# Shaping a minibinder against TsaE

The target is the tRNA threonylcarbamoyladenosine biosynthesis protein TsaE from Syntrophomonadaceae: MDLIINSEEEMLALGKHMASLLEADDVVYLMGELGVGKTTLVRGIARARGYNGRVTSPTFTLMNIYEVDPPLYHFDFYRLETGDTFDLGLEDYLERKGISLIEWPNLTDQSLPAEALLVTISLLYDDYELARCVQITARGAKYEKKLEGLMQFVHSGHR

The starting design is a three-helix minibinder of 93 residues: LRPKEKKFFKQNIKTKMLQHEFRQSKDLEEKKRLAKEVIKELKIDLQLLQNIIDSGEASEEDLKMHKEVYEELEKDLIYWKQQKKEVEAEIAQ

Co-folded model of the target and the binder:
């Protein structure tokens, strides 16, 4: 599923649609270069689920918890290297009945869940101003069903 | 990540999970126990982050971030000491 996102408001709206389909123990991987909109999408998800606080990437502290129901676990793995996920035991936190939103995943890392929604955000024509290409794919049957549901929201003209 | 950073991150995540457990609990005695644990773990967080700061190994940018997080953890420690006192007062009623 490929989308063109023309503004921060459209990225937040995508987050709202995703939030309606996410459930406890779901995993979302967020990929893309620095500043493309990964944290904006997380903010859209958190906001739609009732979180009114500040949403920033936990690049140094690795994890933030947004206290909604189910809780949102916001990870940023930018600083991690091969083996760090295993050494830190981070997989133990991904099955705590929350929704895990993971920026900068290493998708070859076998200690991370293989099944997830995968979101890739890129600049359209290397233009930093407004436009993004957002690609959403699924790994695993429950996530394929969620992706189909998301496509129906987009194609039905809902915002 | 450096060994000192791995130790800090693992510890800090543990502290955040205890804070989360406190916020989910409806049992005053459990909240008292959790607040005590949060205070204990925050002191460890502060010591581990201080060790990273004192190591001199961080870039100028990372060092600024370390010091900002250290200040936030100090404020958290004050906050959680107050939370423990409030729970104790509720139990005493």
């Amino acid at each position: 599923m490929d989308l063109i996102i023309n503004s921060e408001e459209e990225m937040l709206a995508l987050g709202k649609h995703m939030a309606s389909l996410l459930e406890a123990d779901d995993v979302v991987y967020l990929m893309g270069e620095l500043g493309v909109g990964k944290t904006t999408l997380v903010r859209g998800i958190a906001r739609a689920r009732g979180y009114n606080g500040r949403v920033t990437s936990p690049t140094f502290t690795l994890m933030n918890i947004y206290e909604v129901d189910p809780p949102l676990y916001h990870f940023d793995f930018y600083r991690l290297e091969t083996g760090d996920t295993f050494d830190l035991g981070l997989e133990d936190y991904l099955e705590r009945k929350g929704i895990s939103l993971i920026e900068w995943p290493n998708l070859t890392d076998q200690s991370l869940p293989a099944e997830a929604l995968l979101v890739t955000i890129s600049l359209l024509y290397d233009d930093y101003e407004l436009a993004r290409c957002v690609q959403i794919t699924a790994r695993g049957a429950k996530y394929e069903k969620k992706l189909e549901g998301l496509m129906q929201f987009v194609h039905s003209g809902h915002r | 990540l450096r060994p000192k950073e791995k130790k800090f991150f693992k510890q800090n995540i543990k502290t955040k999970m205890l804070q989360h457990e406190f916020r989910q609990s409806k049992d005053l005695e459990e909240k008292k126990r959790l607040a005590k644990e949060v205070i204990k773990e925050l002191k460890i967080d502060l010591q581990l982050l201080q060790n990273i700061i004192d190591s001199g190994e961080a870039s100028e940018e990372d060092l600024k971030m370390h010091k900002e997080v250290y200040e936030e953890l100090e404020k958290d420690l004050i906050y959680w000491k107050q939370q423990k006192k409030e729970v104790e007062a509720e139990i005493a009623q």

Binder helix 1 supplies most of the interface. It runs from the target's charged Arg79, Asp84 and Asp87, across a hydrophobic patch around Leu62, Met63 and Tyr93, to Ile65, Glu67 and Pro71. Side chains from all three binder helices gather around Phe60, in a target loop.

All structures and binding effects here are computed predictions, with no measurements behind them. Each trial alters the baseline, meaning the best design so far.

## Trial 1: I13W/H20N/L49F

The likely effect of I13W/H20N/L49F is that predicted binding gets weaker. Binder Trp13 reaches further than isoleucine, adding target Leu88 and Leu90. However, Asn20 loses the histidine's hydrogen bond to target Glu67 and most of its packing, and Phe49 gives up the leucine's contact with target Phe60. Polar links to target Thr61 and Arg79 also go. These losses may outweigh the new hydrophobic contact, though no substitution can be blamed individually.

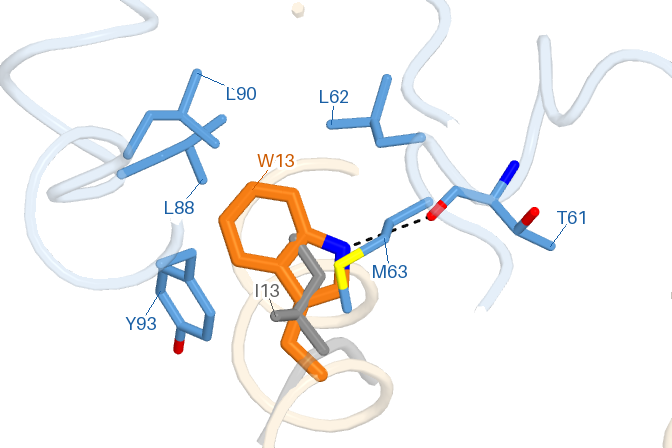
I13W near target Leu62, Met63, Leu88, Leu90 and Tyr93, with the old side chain gray, the new one orange and target residues blue. Only one of the repeated predictions is pictured each time, with dashes for its possible hydrogen bonds; some don't hold up in repeat predictions, and the text doesn't count them.

## Trial 2: L1V/K10T/D62K

My prediction is that L1V/K10T/D62K leaves binding about unchanged. Binder Val1 still touches target Leu80 and Asp84, and position 10 stays marginal. Lys62 replaces a salt bridge to target Arg79 with a nearby like charge. That should be unfavorable, but new packing against target Leu88 may compensate. The starting design remains the baseline.

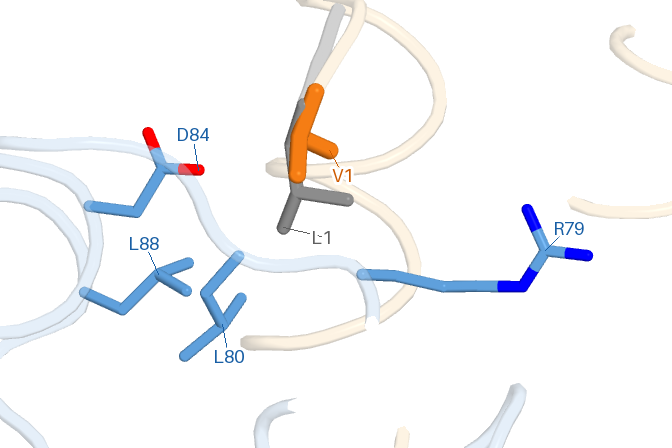
L1V beside target Arg79, Leu80 and Asp84.

## Trial 3: R23Y

Carrying R23Y, the binder is predicted to attach more firmly. Arg23, on helix 1, lies against target Glu67 and forms a salt bridge with it; tyrosine keeps only the packing. A ring may cost less to hold still than a flexible arginine, but the contacts alone do not explain the gain. R23Y enters the baseline.

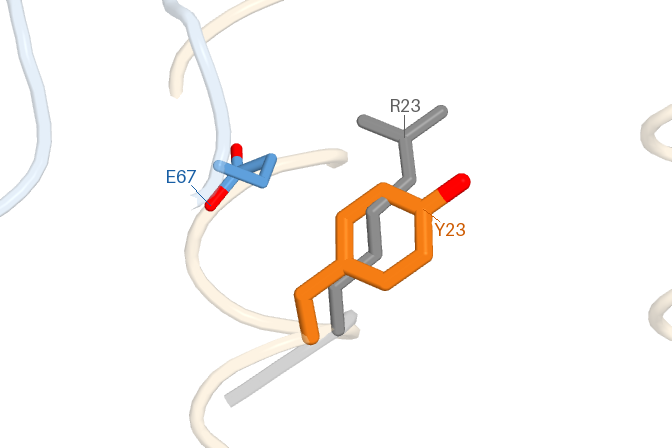
R23Y beside target Glu67.

## Trial 4: F9R

Once F9R is made, the modelled interaction is strengthened. Like the phenylalanine, Arg9 on helix 1 rests against target Phe60 and Leu62, and it adds a hydrogen bond to the Phe60 backbone. Satisfying an exposed loop backbone while retaining packing plausibly accounts for the gain, even as binder Leu1 loses contacts. F9R is carried forward.

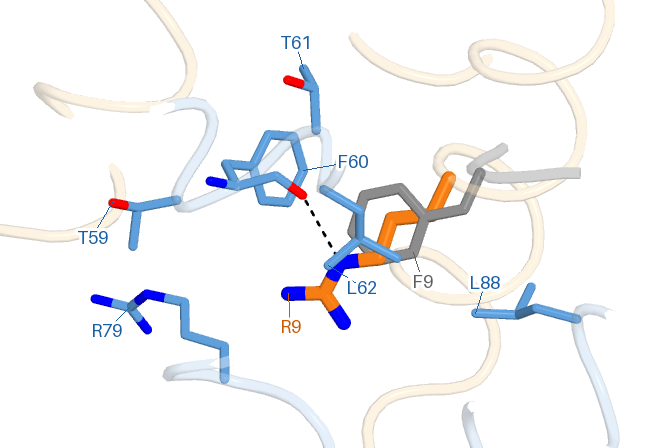
F9R with target Phe60, Thr61 and Leu62.

## Trial 5: I52F

The expected effect of I52F is weaker binding. Ile52, on helix 2, only grazes target Phe60, whereas phenylalanine makes fuller contact. Meanwhile, binder Ile13 loses target Met63, and binder Met65 loses target Arg79. The larger ring may gain its contact by displacing other parts of the interface. The baseline keeps Ile52.

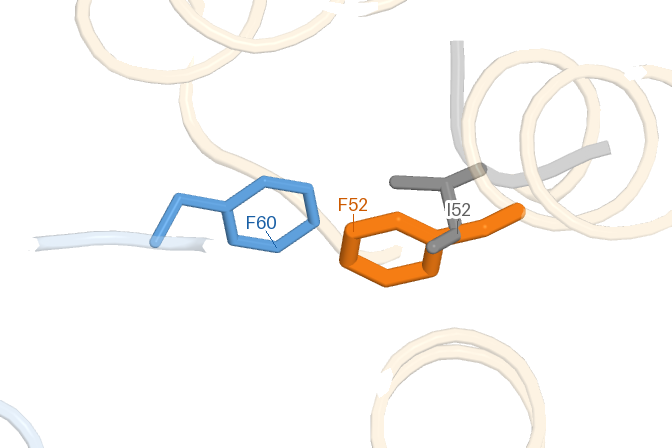
I52F next to target Phe60.

## Trial 6: R2Y/R9Q/M17W

I expect that R2Y/R9Q/M17W strengthens binding. All three substitutions lie on helix 1. Arg2 has no stable partner, while Tyr2 touches target Glu81 and hydrogen-bonds to Asp84. Gln9 preserves the arginine's packing and its bond to the target Phe60 backbone, without the charge. Trp17 keeps the methionine's contacts with target Tyr93 and Arg96 and extends to Ile65 and Tyr73.

A broad indole ring seems well suited to that partly aromatic surface, but this trial cannot divide the credit. All three substitutions join the baseline.

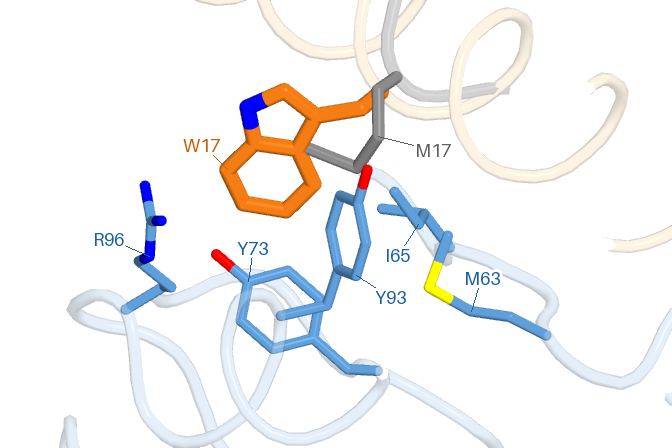
M17W among target Ile65, Tyr73, Tyr93 and Arg96.

## Trial 7: E5T/F8S/K16G

With E5T/F8S/K16G, the binder is predicted to attach far less firmly. No reliable bound arrangement emerges, so we can only examine what is removed. Binder Glu5 and Phe8 flank target Phe60, Glu5 pairs with target Arg79, and Lys16 hydrogen-bonds to target Thr61, Asn64 and the Met63 backbone. Shortening them together probably strips away much of this support, and glycine may also destabilize helix 1. None is kept.

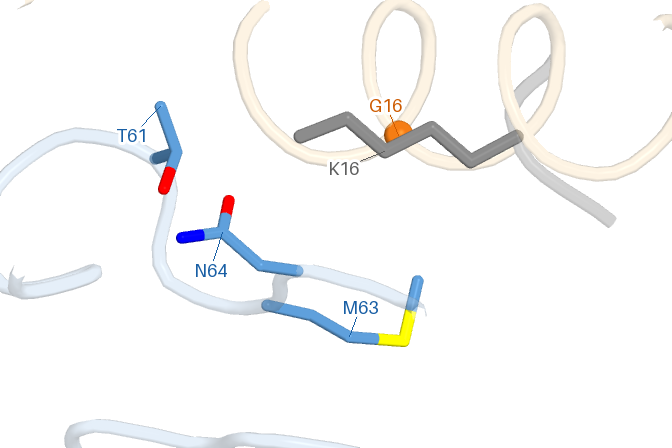
K16G opposite target Thr61, Met63 and Asn64.

## Trial 8: K16T

Once K16T is made, the computed interaction stays much as in the baseline. Threonine loses the lysine's hydrogen bonds but sits against target Met63 and Ile65, while other helix 1 residues gain packing. Those bonds therefore appear replaceable, and their loss alone is unlikely to explain trial 7. The baseline retains Lys16.

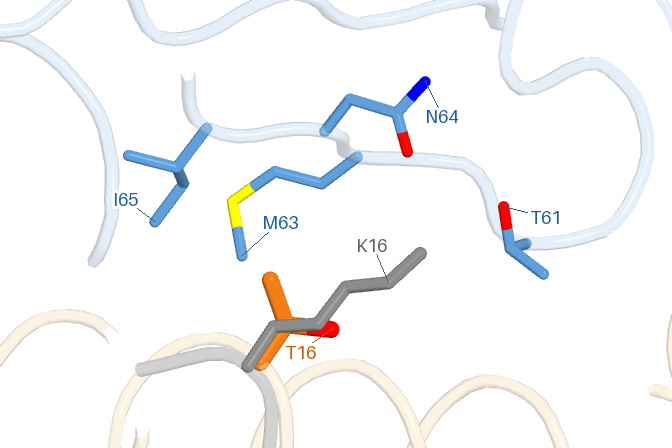
K16T with target Thr61, Met63, Asn64 and Ile65.

## Trial 9: V69L

The predicted effect of V69L is that binding gets neither stronger nor weaker. Either side chain on helix 3 meets target Phe60 and Thr61. The larger leucine finds no new partner, while binder Leu49 leaves target Phe60 and binder Glu5 loses its salt bridge, apparently at little net cost. Val69 stays.

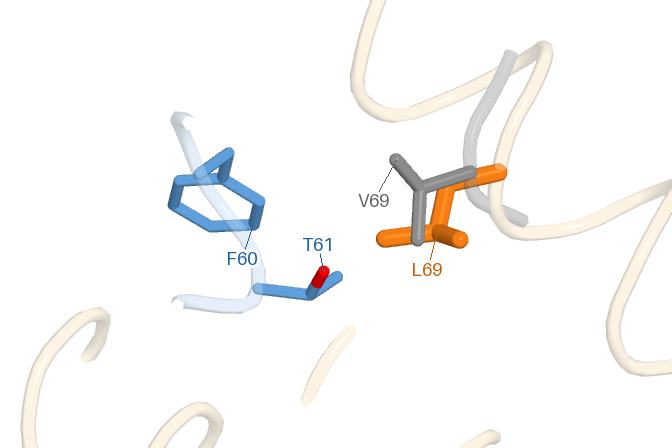
V69L beside target Phe60 and Thr61.

## Trial 10: H20F

My prediction is that H20F weakens binding. On helix 1, phenylalanine covers the same target residues as histidine, Ile65, Glu67 and Pro71, but cannot hydrogen-bond to Glu67. Binder Lys16 also loses its packing against target Met63. Since Asn20 in trial 1 lacks the Glu67 bond too, the position seems to favor a ring that both packs and donates a hydrogen bond. His20 is retained.

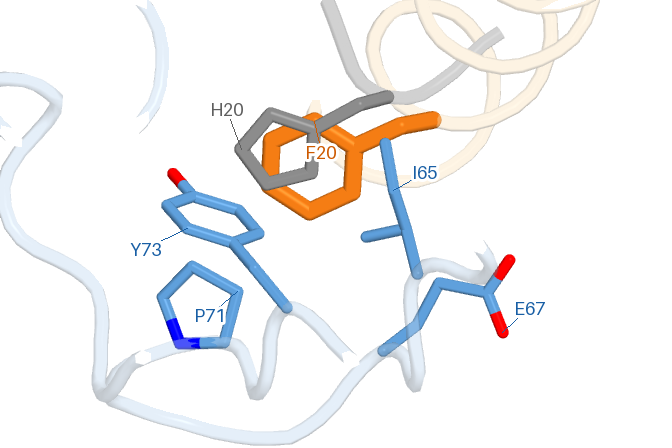
H20F near target Ile65, Glu67 and Pro71.

## Trial 11: Y2P

Carrying Y2P, the binder is expected to attach about as firmly. Proline drops the tyrosine's contacts with target Glu81 and Asp84, but binder Leu1 settles against target Arg79 and Leu80 and bonds to Asp84 through its backbone. This may compensate, and proline is generally tolerated at the start of a helix. The baseline is unchanged.

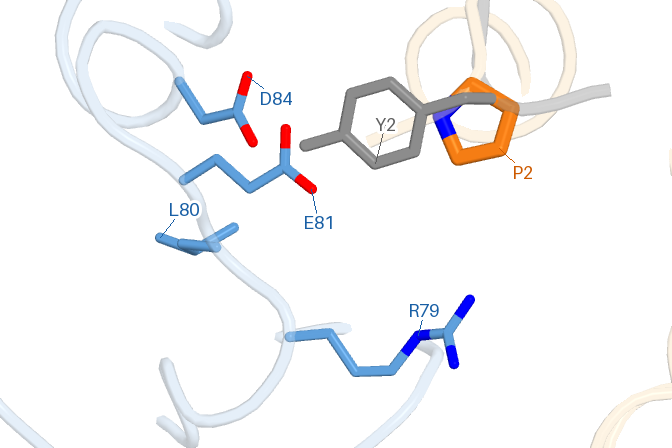
Y2P with target Arg79, Leu80, Glu81 and Asp84.

## Trial 12: Y2F/I13L/Y23R

After Y2F/I13L/Y23R, the modelled interaction is essentially preserved. Binder Phe2 lacks the hydroxyl and loses the bond to target Asp84, while Leu13 adds target Leu90 to the isoleucine's contacts. Arg23 touches target Glu67 without its earlier salt bridge, and binder Gln24 gains a hydrogen bond to that glutamate. Given trial 3, gains may be masking a cost at position 23. The set is not adopted.

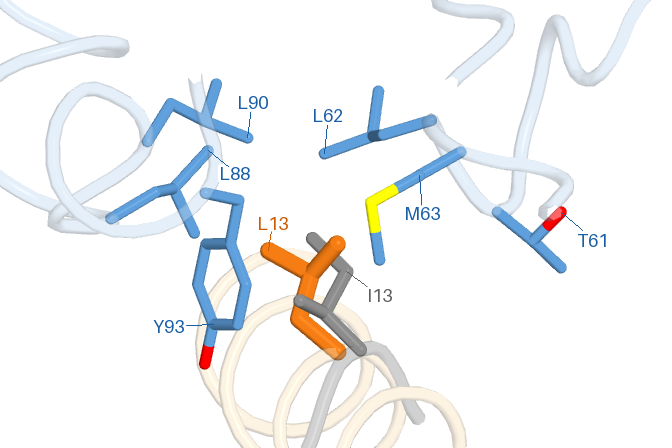
I13L among target Leu62, Met63, Leu90 and Tyr93.

## Trial 13: E37K

The likely effect of E37K is no real change in predicted binding. Neither side chain at this helix 2 position makes lasting contact with the target, which probably explains why reversing the charge matters so little. Glu37 stays.

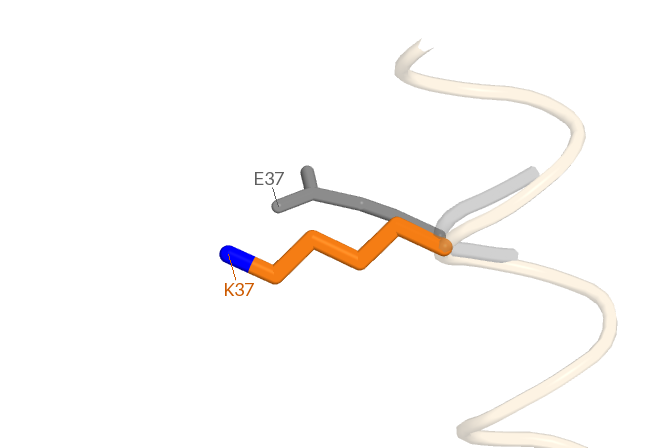
E37K, with no target residue near enough to draw.

## Trial 14: K10I

I expect that K10I leaves binding about the same. Lys10, on helix 1, only brushes target Asp87 and Leu88. Isoleucine makes a steadier hydrophobic contact with Leu88, but binder Tyr2 slips away from target Glu81. The exchange seems to bring no net benefit, and Lys10 remains.

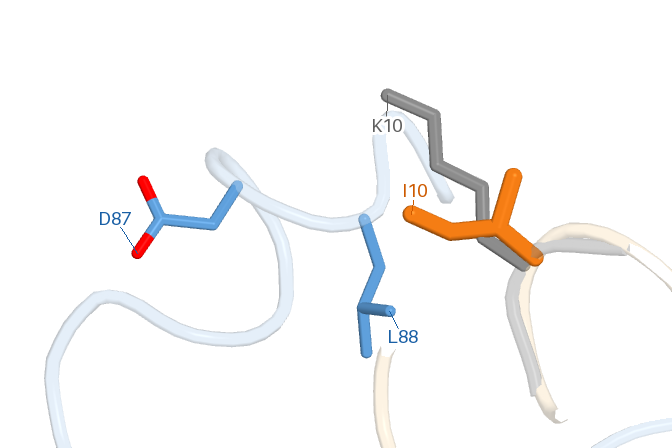
K10I beside target Asp87 and Leu88.

## Trial 15: Y2M

Bearing Y2M, the binder is predicted to hold on with similar firmness. Methionine loses the contacts with target Glu81 and Asp84, and this time nothing replaces them. Binder Tyr2 stays in the baseline but looks dispensable, suggesting that its contacts are not the main source of the gain in trial 6.

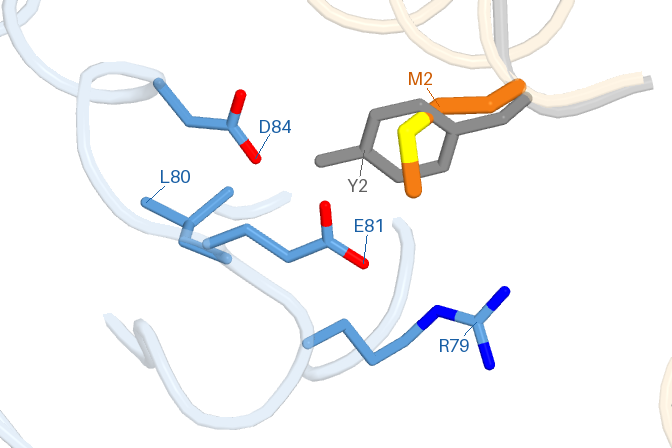
Y2M near target Glu81 and Asp84.

## Trial 16: I53M/D62E/V87L

Once I53M/D62E/V87L is made, the computed interaction roughly matches the baseline. Binder positions 53 and 87 remain off the interface. On helix 3, the longer Glu62 fails to keep the aspartate's salt bridge to target Arg79, while binder Leu1 takes over from Tyr2 near target Asp84. As in trial 2, that bridge appears nonessential. Nothing is carried forward.

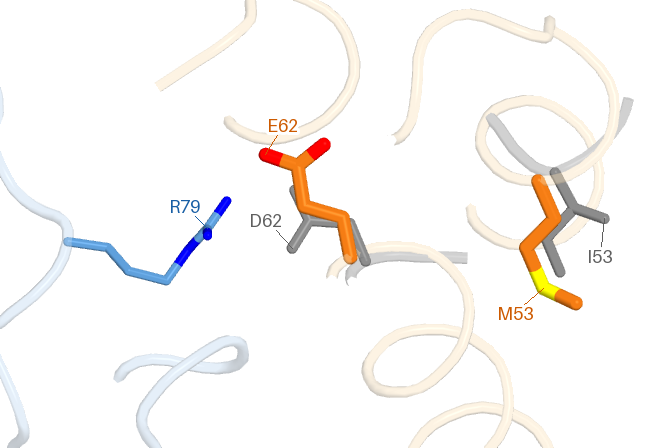
D62E and I53M with target Arg79.

## Trial 17: H66Y

The expected effect of H66Y is binding of about the same strength. Both rings lean from helix 3 onto target Phe60, and the tyrosine hydroxyl finds no target partner. Either ring seems sufficient, so His66 stays.

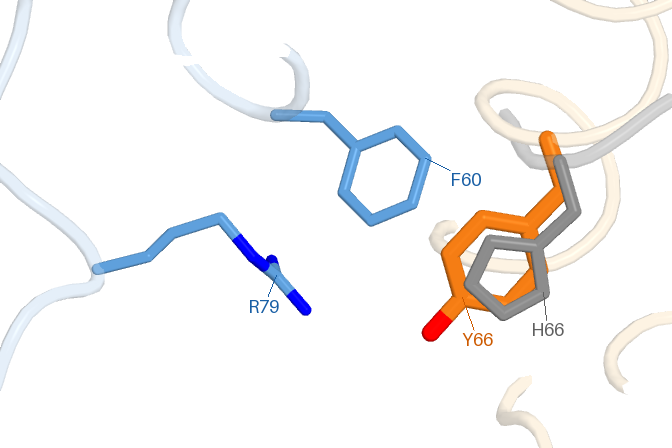
H66Y with target Phe60 and Arg79.

## What this target wants from a binder

The best design comes from trial 6. It differs from the start by R2Y/F9Q/M17W/R23Y and is predicted to bind far better.

Its sequence is: LYPKEKKFQKQNIKTKWLQHEFYQSKDLEEKKRLAKEVIKELKIDLQLLQNIIDSGEASEEDLKMHKEVYEELEKDLIYWKQQKKEVEAEIAQ

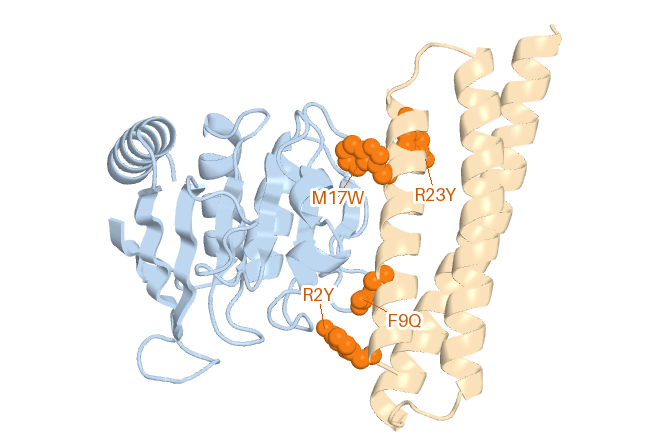
The final complex, with the target pale blue, the binder pale orange and the side chains changed by R2Y/F9Q/M17W/R23Y as orange spheres.

The predictions favor enclosing target Phe60 with binder Glu5, Phe8, Gln9, Leu49, Met65, His66 and Val69, largely through rings and nonpolar surfaces. At position 9, they prefer a side chain that packs and also hydrogen-bonds to the target backbone, as glutamine and arginine do.

Further along helix 1, the favored design places a hydrophobic residue at 13 against target Leu62, Met63 and Tyr93. It spreads Trp17 across target Ile65, Tyr73, Tyr93 and Arg96, although that substitution is never tested alone. Beside target Glu67, the predictions favor a hydrogen-bonding histidine at binder position 20 and tyrosine at 23.

Binder positions 2, 10 and 62 appear tolerant, and Thr16, Tyr66 and Leu69 are acceptable alternatives. The predictions argue against a bulky ring at 52, losing the hydrogen bond at 20, and shortening positions 5, 8 and 16 together.